Client: Which surface of the target does this minibinder cover?

Consultant: It lies mainly along a helix near the C-terminus of a Bet v I/Major latex protein domain-containing protein from Papaver, and reaches an adjacent strand and nearby loops. All structures and outcomes here are computed, with nothing measured.

Client: The target sequence is: MAQIQKLEVVHEAKCCPDKLYRMLTRDASQLSKYIPNLVESVEITATREGEVCLGTGFVWKFMPVGGPTMISKEKITAVDNKNRSITYTVMEGDFMGDFNSFNFNLDITPKSGTTDGTSLVKWSVEYEKSNEDVAEPVGILKSIELMTTEMNLHLLKQA

The starting binder is: MESYRNGNRLYIVVEVPKDDDELFAEELEQALREAKEESPSAVLLAQSEFEDKKHRYAILTFDI

Predicted complex (target, then binder):
């Protein structure tokens, strides 16, 4: 029986949801300038009219918490830019040593009941471990949360 | 509890068993104390939380 597992984190960010979504999708190549301690580079290919779409490629080089630089080559396999929902599916890279499959899901929504521009940034990872002894990818989730935090702090300075 | 320093940032990660709210609160207070001991000028910039099947996590981001 294949065991797809999921971990998620929700981050409250003081920034409008569209700005956060754009920074993580179509403008993600700028992250290495804004948060170089966590992101070495992001390369984006095969966009359509300047937007990410099904099949858009991402190559992330990032520094996970407590670990060496990792490389992940991904493709967009689900996207709804209007509703700020996107899935990056890992195709190649350092994740494929321990995982038969690995997906990053991003959903950004306005926080209900507020008018102060607060957004809920939900990241989840869905994965199948290659064997039972593979550790849960909590370190990856920590790194994503740190990236989201630093990105939000950077965007707040631009306000 | 683990800490990571990178440039002018200090990150402290708290991990406790899920549903142990008292330990979680105690560990958060300890993380704040440890940040001040490491850097008396530390300023908490952000706090985020998440969980997996067995544990509850918090990440505290400080400017130092």
């Amino acid at each position: 029986m294949a065991q797809i597992q999921k971990l998620e984190v929700v981050h409250e960010a003081k920034c409008c949801p569209d700005k956060l979504y754009r920074m993580l999708t179509r403008d993600a190549s700028q992250l290495s300038k804004y948060i170089p301690n966590l992101v070495e580079s992001v390369e984006i290919t095969a966009t359509r009219e300047g937007e990410v779409c099904l099949g858009t490629g991402f190559v992330w080089k990032f520094m996970p918490v407590g670990g060496p630089t990792m490389i992940s080559k991904e493709k967009i396999t689900a996207v709804d830019n209007k509703n700020r929902s996107i899935t990056y599916t890992v195709m190649e890279g350092d994740f494929m040593g321990d995982f038969n499959s690995f997906n990053f899901n991003l959903d950004i929504t306005p926080k209900s009941g507020t008018t102060d521009g607060t957004s809920l940034v939900k990241w989840s990872v869905e994965y199948e471990k290659s064997n039972e002894d593979v550790a849960e990818p909590v370190g990856i989730l920590k790194s994503i949360e740190l990236m989201t935090t630093e990105m939000n702090l950077h965007l707040l300075k631009q306000a | 509890m683990e800490s990571y320093r990178n440039g002018n940032r200090l990150y402290i990660v708290v991990e406790v068993p899920k549903d142990d709210d008292e330990l979680f609160a105690e560990e958060l207070e300890q993380a704040l104390r440890e940040a001040k001991e490491e850097s008396p000028s530390a300023v908490l910039l952000a706090q985020s939380e998440f969980e997996d099947k067995k544990h509850r996590y918090a990440i505290l981001t400080f400017d130092i």

Each candidate is built on the best design so far, the incumbent, and compared with it. Should the binder with E49->Y and I59->S be considered a gain-of-binding variant?

Consultant: No, it is predicted to lose a great deal of binding. Binder I59, on strand 4, rests against target K142, E145 and L146, whereas serine only grazes the last two. Position 49, on strand 3, gives up just a faint contact with target V9. Lost hydrophobic packing at 59 is the likelier cause, though the swaps come together.

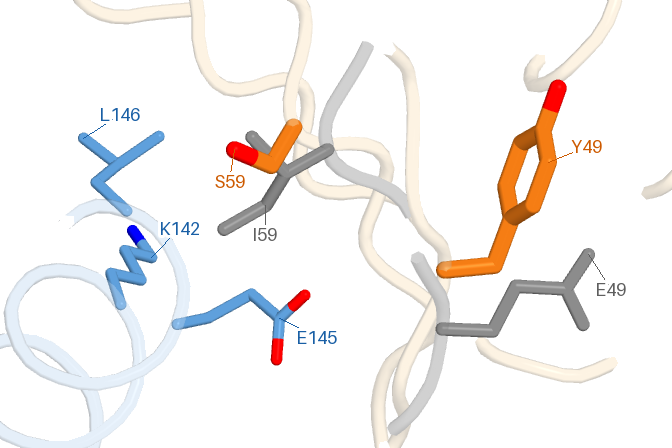
I59->S and E49->Y, with old side chains gray, new ones orange, and target K142, E145 and L146 blue. The close-ups each come from a single predicted structure, whose polar contacts are dashed; a bond that most other predictions lack is treated as absent in the text.

Client: What verdict would you give Y4->S with E51->I?

Consultant: Neutral; predicted binding is about flat, so the incumbent stays. Binder Y4, on strand 1, lies against target loop residues V65 and G66, while serine hardly reaches V65. Position 51 skims target E8 either way. That tyrosine contact appears dispensable here.

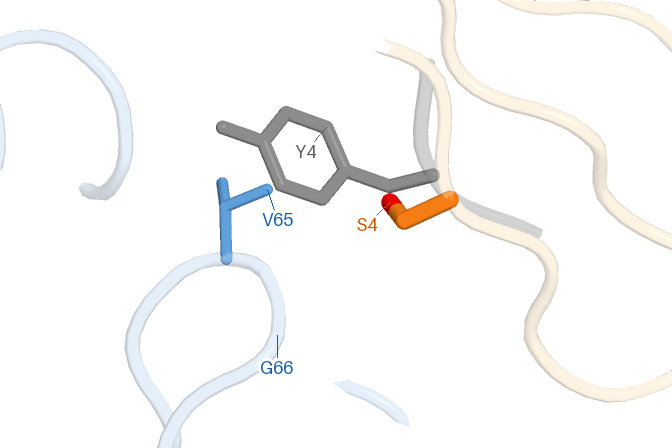
Y4->S beside target V65 and G66.

Client: Weaker or stronger: the binder with D52->A?

Consultant: Stronger in the prediction, and it becomes the incumbent. This binder loop residue brushes target L7 and V138 before the swap, and E136 as well afterwards. Next door, the backbone of binder K53 gains a hydrogen bond to target E136. Removing a negative charge probably lets the loop approach that glutamate.

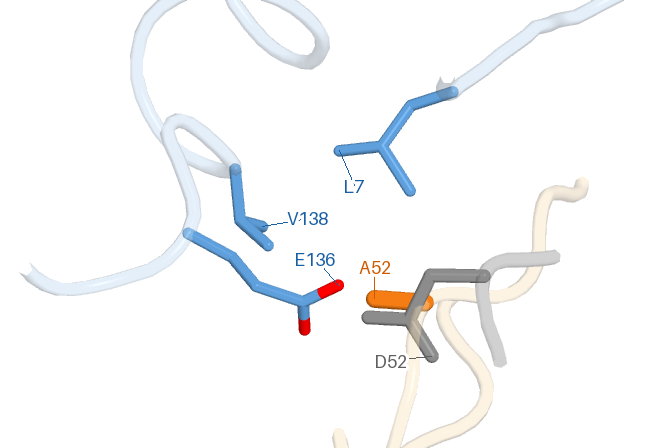
D52->A with target L7, E136 and V138.

Client: Does R9->Q with T61->I gain binding?

Consultant: No, modelled binding falls sharply. Binder R9, on strand 2, forms a salt bridge with target E150; neutral glutamine makes only glancing contacts with target E150, L153 and K157. Position 61, on strand 4, meets target T149 either way, but binder V13, S48 and F50 each lose some packing. The broken bridge is a plausible cause, although T61->I may share the blame.

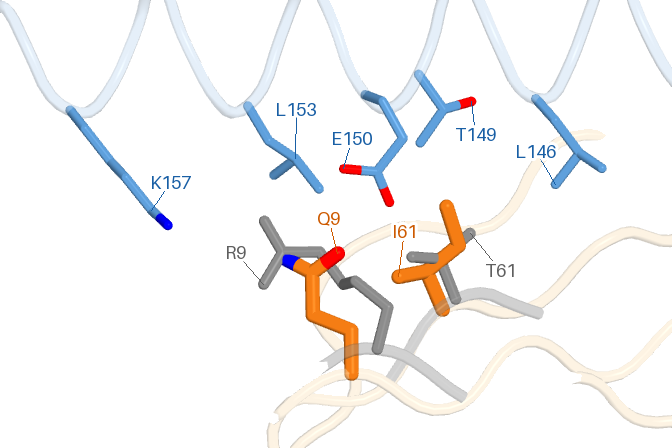
T61->I and R9->Q with target L146, T149, E150, L153 and K157.

Client: What is your verdict on A46->S with A52->R?

Consultant: Unfavourable; predicted binding goes far down. In the incumbent, A46 on strand 3 sits lightly by target T149, and A52 by target L7, E136 and V138. The candidate cannot be placed reliably, so its contacts are unknown. Arginine may be too bulky for that loop, but neither swap is isolated.

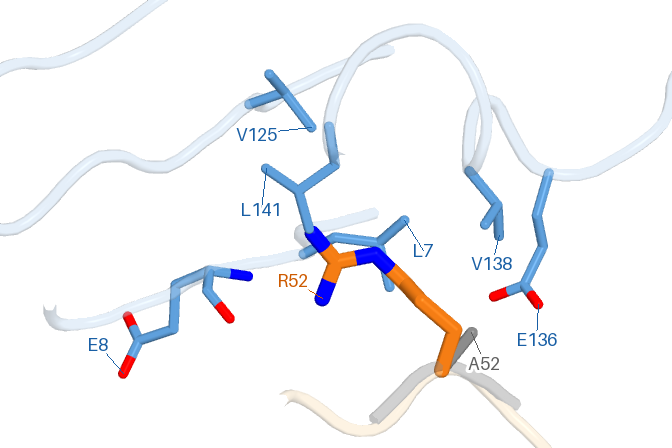
A52->R laid onto the earlier design's pose, with target residues including L7, E136 and V138.

Client: Is the binder weaker or stronger with V13->I and S48->T?

Consultant: Stronger, as computed, and both swaps are carried forward. On strand 2, isoleucine keeps valine's contact with target K142. On strand 3, threonine keeps serine's packing and hydrogen bond with target E145, and adds a hydrogen bond to target H11. Each swap adds a carbon, which may tighten the fit, and threonine's branching suits a strand. Either or both could account for the gain.

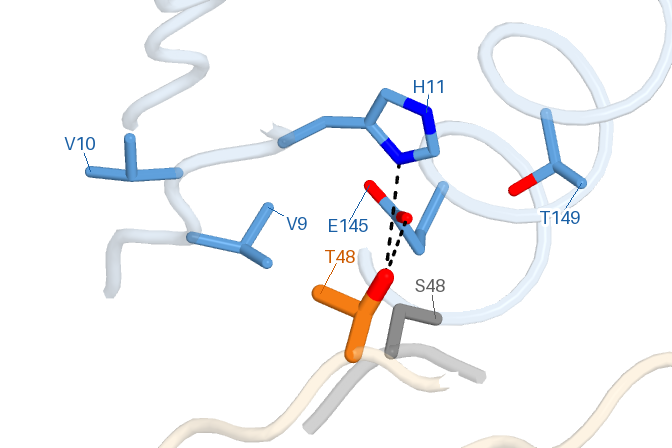
S48->T with target V9, V10, H11, E145 and T149.

Client: Would you call I59->Q a gain-of-binding swap?

Consultant: No, a large loss is predicted. The isoleucine sits against target K142, E145 and L146, and with glutamine no trustworthy arrangement emerges. Lysine and glutamate have nonpolar stems beneath their charged tips, so with the leucine they probably offer a greasy patch. That would also fit the earlier result with serine here.

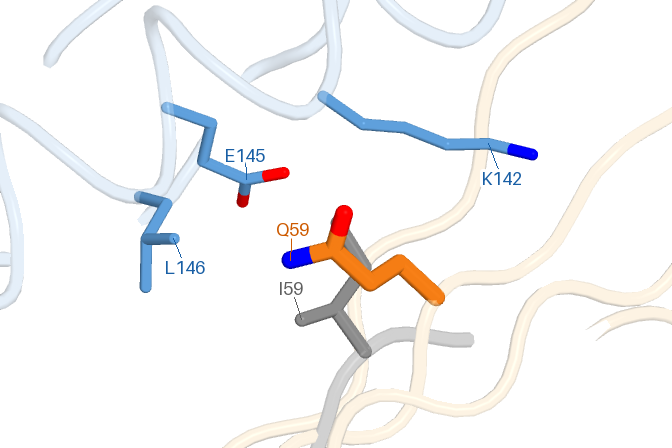
I59->Q with target K142, E145 and L146.

Client: How would you judge K54->R?

Consultant: Neutral; expected binding hardly moves, and K54 stays. Either positive side chain in this binder loop only skims target E136. Binder Y11 picks up a contact with target V65, to no evident benefit.

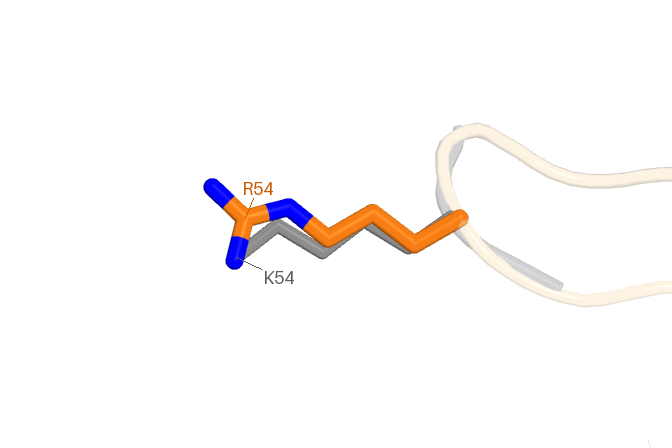
K54->R, with no target residue near enough to be drawn.

Client: Weaker or stronger with F50->Y?

Consultant: Much weaker, by prediction. Binder F50, on strand 3, nestles among target V9, V138, L141 and K142, between strand and helix. The tyrosine candidate has no dependable placement. Since it differs only by a hydroxyl, I infer that this largely hydrophobic pocket lacks room or a hydrogen-bonding partner for that group.

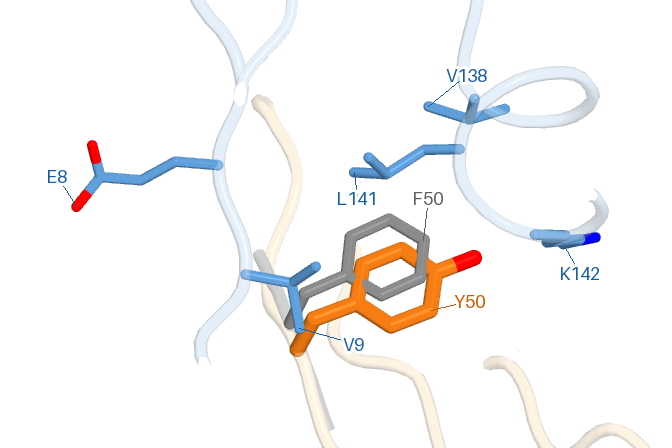
F50->Y with target E8, V9, V138, L141 and K142.

Client: Is A46->I with F50->K a gain-of-binding variant?

Consultant: No, computed binding drops steeply. The swaps replace an alanine that grazes target T149 and the ring that fills the pocket by target V9 and L141, and the resulting complex is too uncertain to read contacts from. Burying a charge there is probably costly, in keeping with the tyrosine result, though A46->I may contribute.

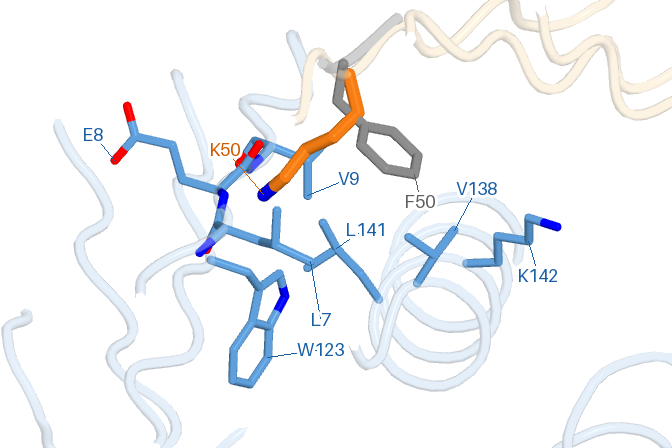
F50->K laid onto the earlier design's pose, with target residues including V9, V138, L141 and K142.

Client: What verdict does R9->H with D63->E get?

Consultant: Favourable; predicted binding goes up, making this the incumbent. Histidine trades arginine's salt bridge for a hydrogen bond to target E150, still leans on that residue, and also meets target L153. On strand 4, E63 just reaches target K157, where aspartate has no lasting contact. Binder N6 gains hydrogen bonds to target E150 and the Y34 backbone while losing its packing on target N37, and binder Y4 shifts from target V65 to L146. This rearranged network may explain the gain, but neither swap alone can be credited.

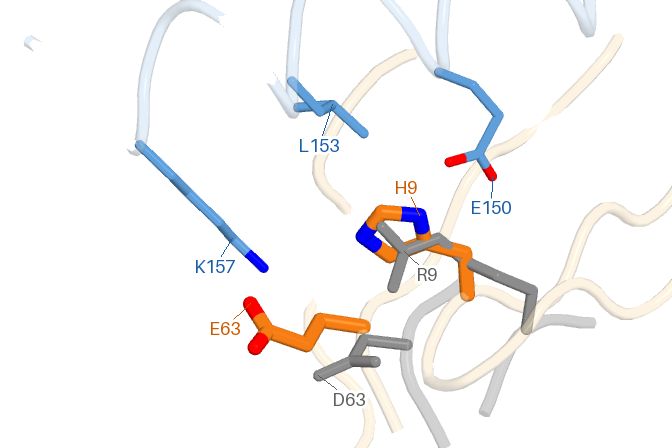
R9->H and D63->E with target E150, L153 and K157.

Client: Weaker or stronger: N6->R with I13->E?

Consultant: Weaker in the model. On strand 1, arginine abandons asparagine's bonds to target Y34 and E150, instead bonding to the target N37 backbone and touching L38. Binder E13 forms a salt bridge with target K142, but binder E2 loses its own bridge to that lysine. Packing of binder H9 on target E150 and of binder I59 on target L146 also goes. The new bridge seems merely to replace another while the surrounding fit loosens.

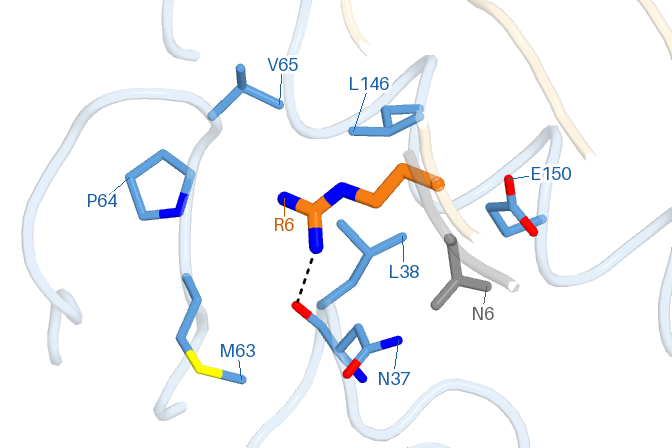
N6->R with target residues including N37, L38, V65 and E150.

Client: Does E51->Q with Y57->F count as a gain of binding?

Consultant: No, the predicted effect is neutral, and neither swap is kept. Either ring at binder position 57, on strand 4, lies against target V138 and K142, suggesting that the hydroxyl adds little. Position 51 remains marginal, just brushing target L7.

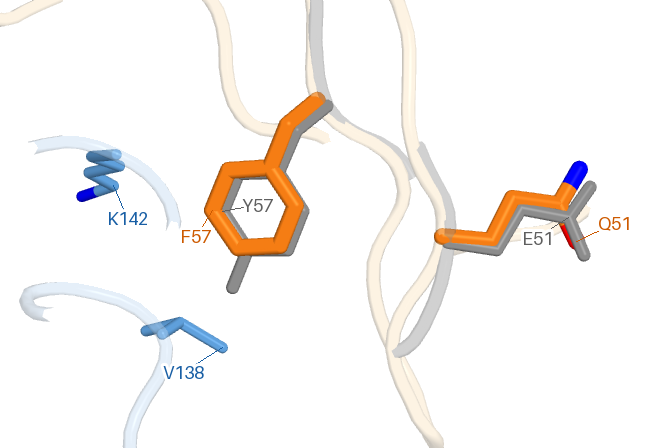
Y57->F and E51->Q with target V138 and K142.

Client: And your verdict on H9->F?

Consultant: Unfavourable; modelled binding goes down a long way. Phenylalanine retains the contact with target L153 but loses both the hydrogen bond and the packing with target E150. Binder N6 also moves from target Y34 to N37. A ring alone is apparently insufficient: arginine and histidine both bond to E150, while phenylalanine and the earlier glutamine do not.

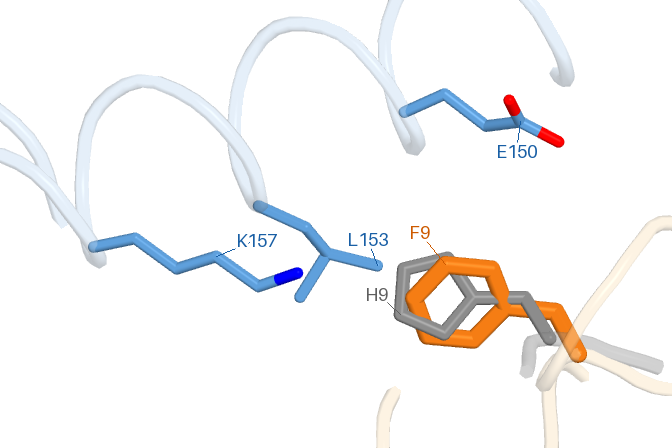
H9->F with target E150, L153 and K157.

Client: Does A52->Q make the binder weaker or stronger?

Consultant: Weaker, according to the prediction. Glutamine presses against target L7, E136 and V138, which alanine only brushes, yet the backbone hydrogen bond from binder K53 to target E136 disappears. That bond seems worth more than the added packing, and a small residue at 52 may be what permits it.

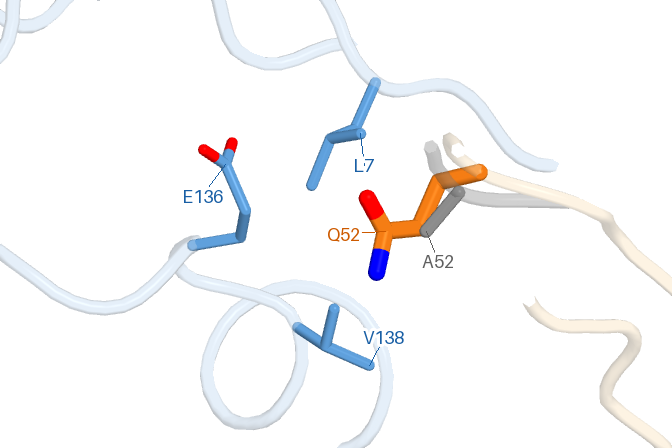
A52->Q with target L7, E136 and V138.

Client: Should N6->G with T61->L be considered a gain-of-binding variant?

Consultant: No, it is expected to lose binding heavily. Glycine gives up the hydrogen bonds to target Y34 and E150 and the packing on target I35 and E150, leaving a faint touch on N37. Leucine only grazes target T149 and L153, whereas threonine sits against T149. Binder H9 and L45 both lose their packing on target L153. Either swap could be unsettling this end of the interface.

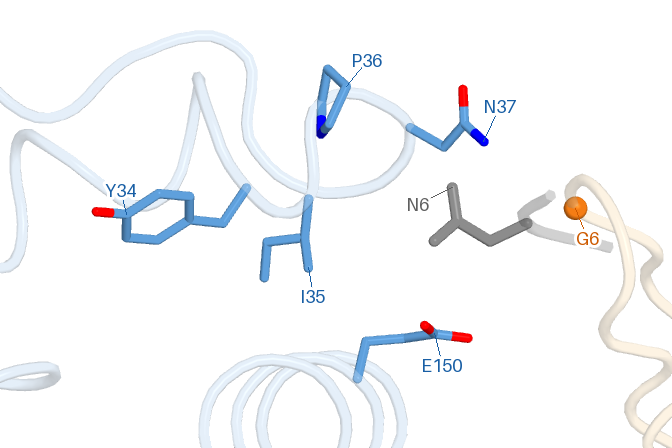
N6->G with target Y34, I35, P36, N37 and E150.

Client: Which design comes out best overall?

Consultant: The incumbent carrying D52->A, V13->I, S48->T, R9->H and D63->E. It is predicted to bind far better than the start, with a confidently modelled interface. Its sequence is: MESYRNGNHLYIIVEVPKDDDELFAEELEQALREAKEESPSAVLLAQTEFEAKKHRYAILTFEI

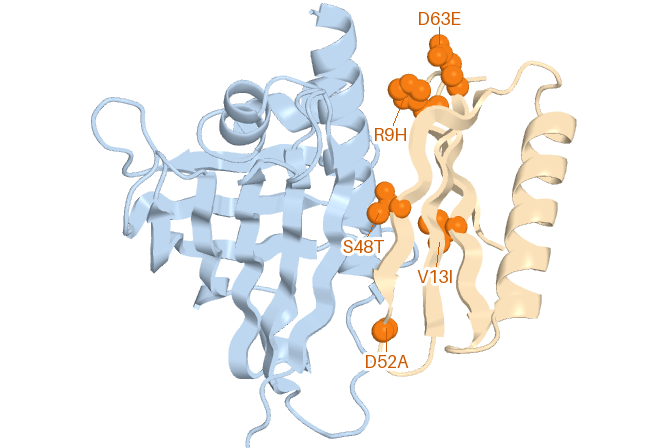
The whole final complex, with the target pale blue, the binder pale orange, and side chains that differ from the start as orange spheres.

Client: So what does this target want from a binder?

Consultant: The predictions favour a sheet with a hydrophobic centre laid against the target helix: phenylalanine at binder position 50 for the pocket of target V9, V138, L141 and K142, and isoleucine at 59 against target K142, E145 and L146. Beside these, either tyrosine or phenylalanine serves at 57. Binder I13 and T48 are favoured as a pair, meeting target K142 and E145 respectively.

Around target E150, they favour hydrogen-bond donors, supplied by binder H9, N6 and Y11, with the clearest evidence at position 9. Binder T61 is worth keeping against target T149, though it is only ever changed alongside another residue. At the other end, a small, uncharged alanine at 52 appears to let the binder backbone bond to target E136.

They argue against polar or charged groups at binder positions 50 and 59, long side chains at 52, and swaps that give up the bonds to target E150. An added contact or salt bridge is no assurance of better predicted binding when it displaces an existing one.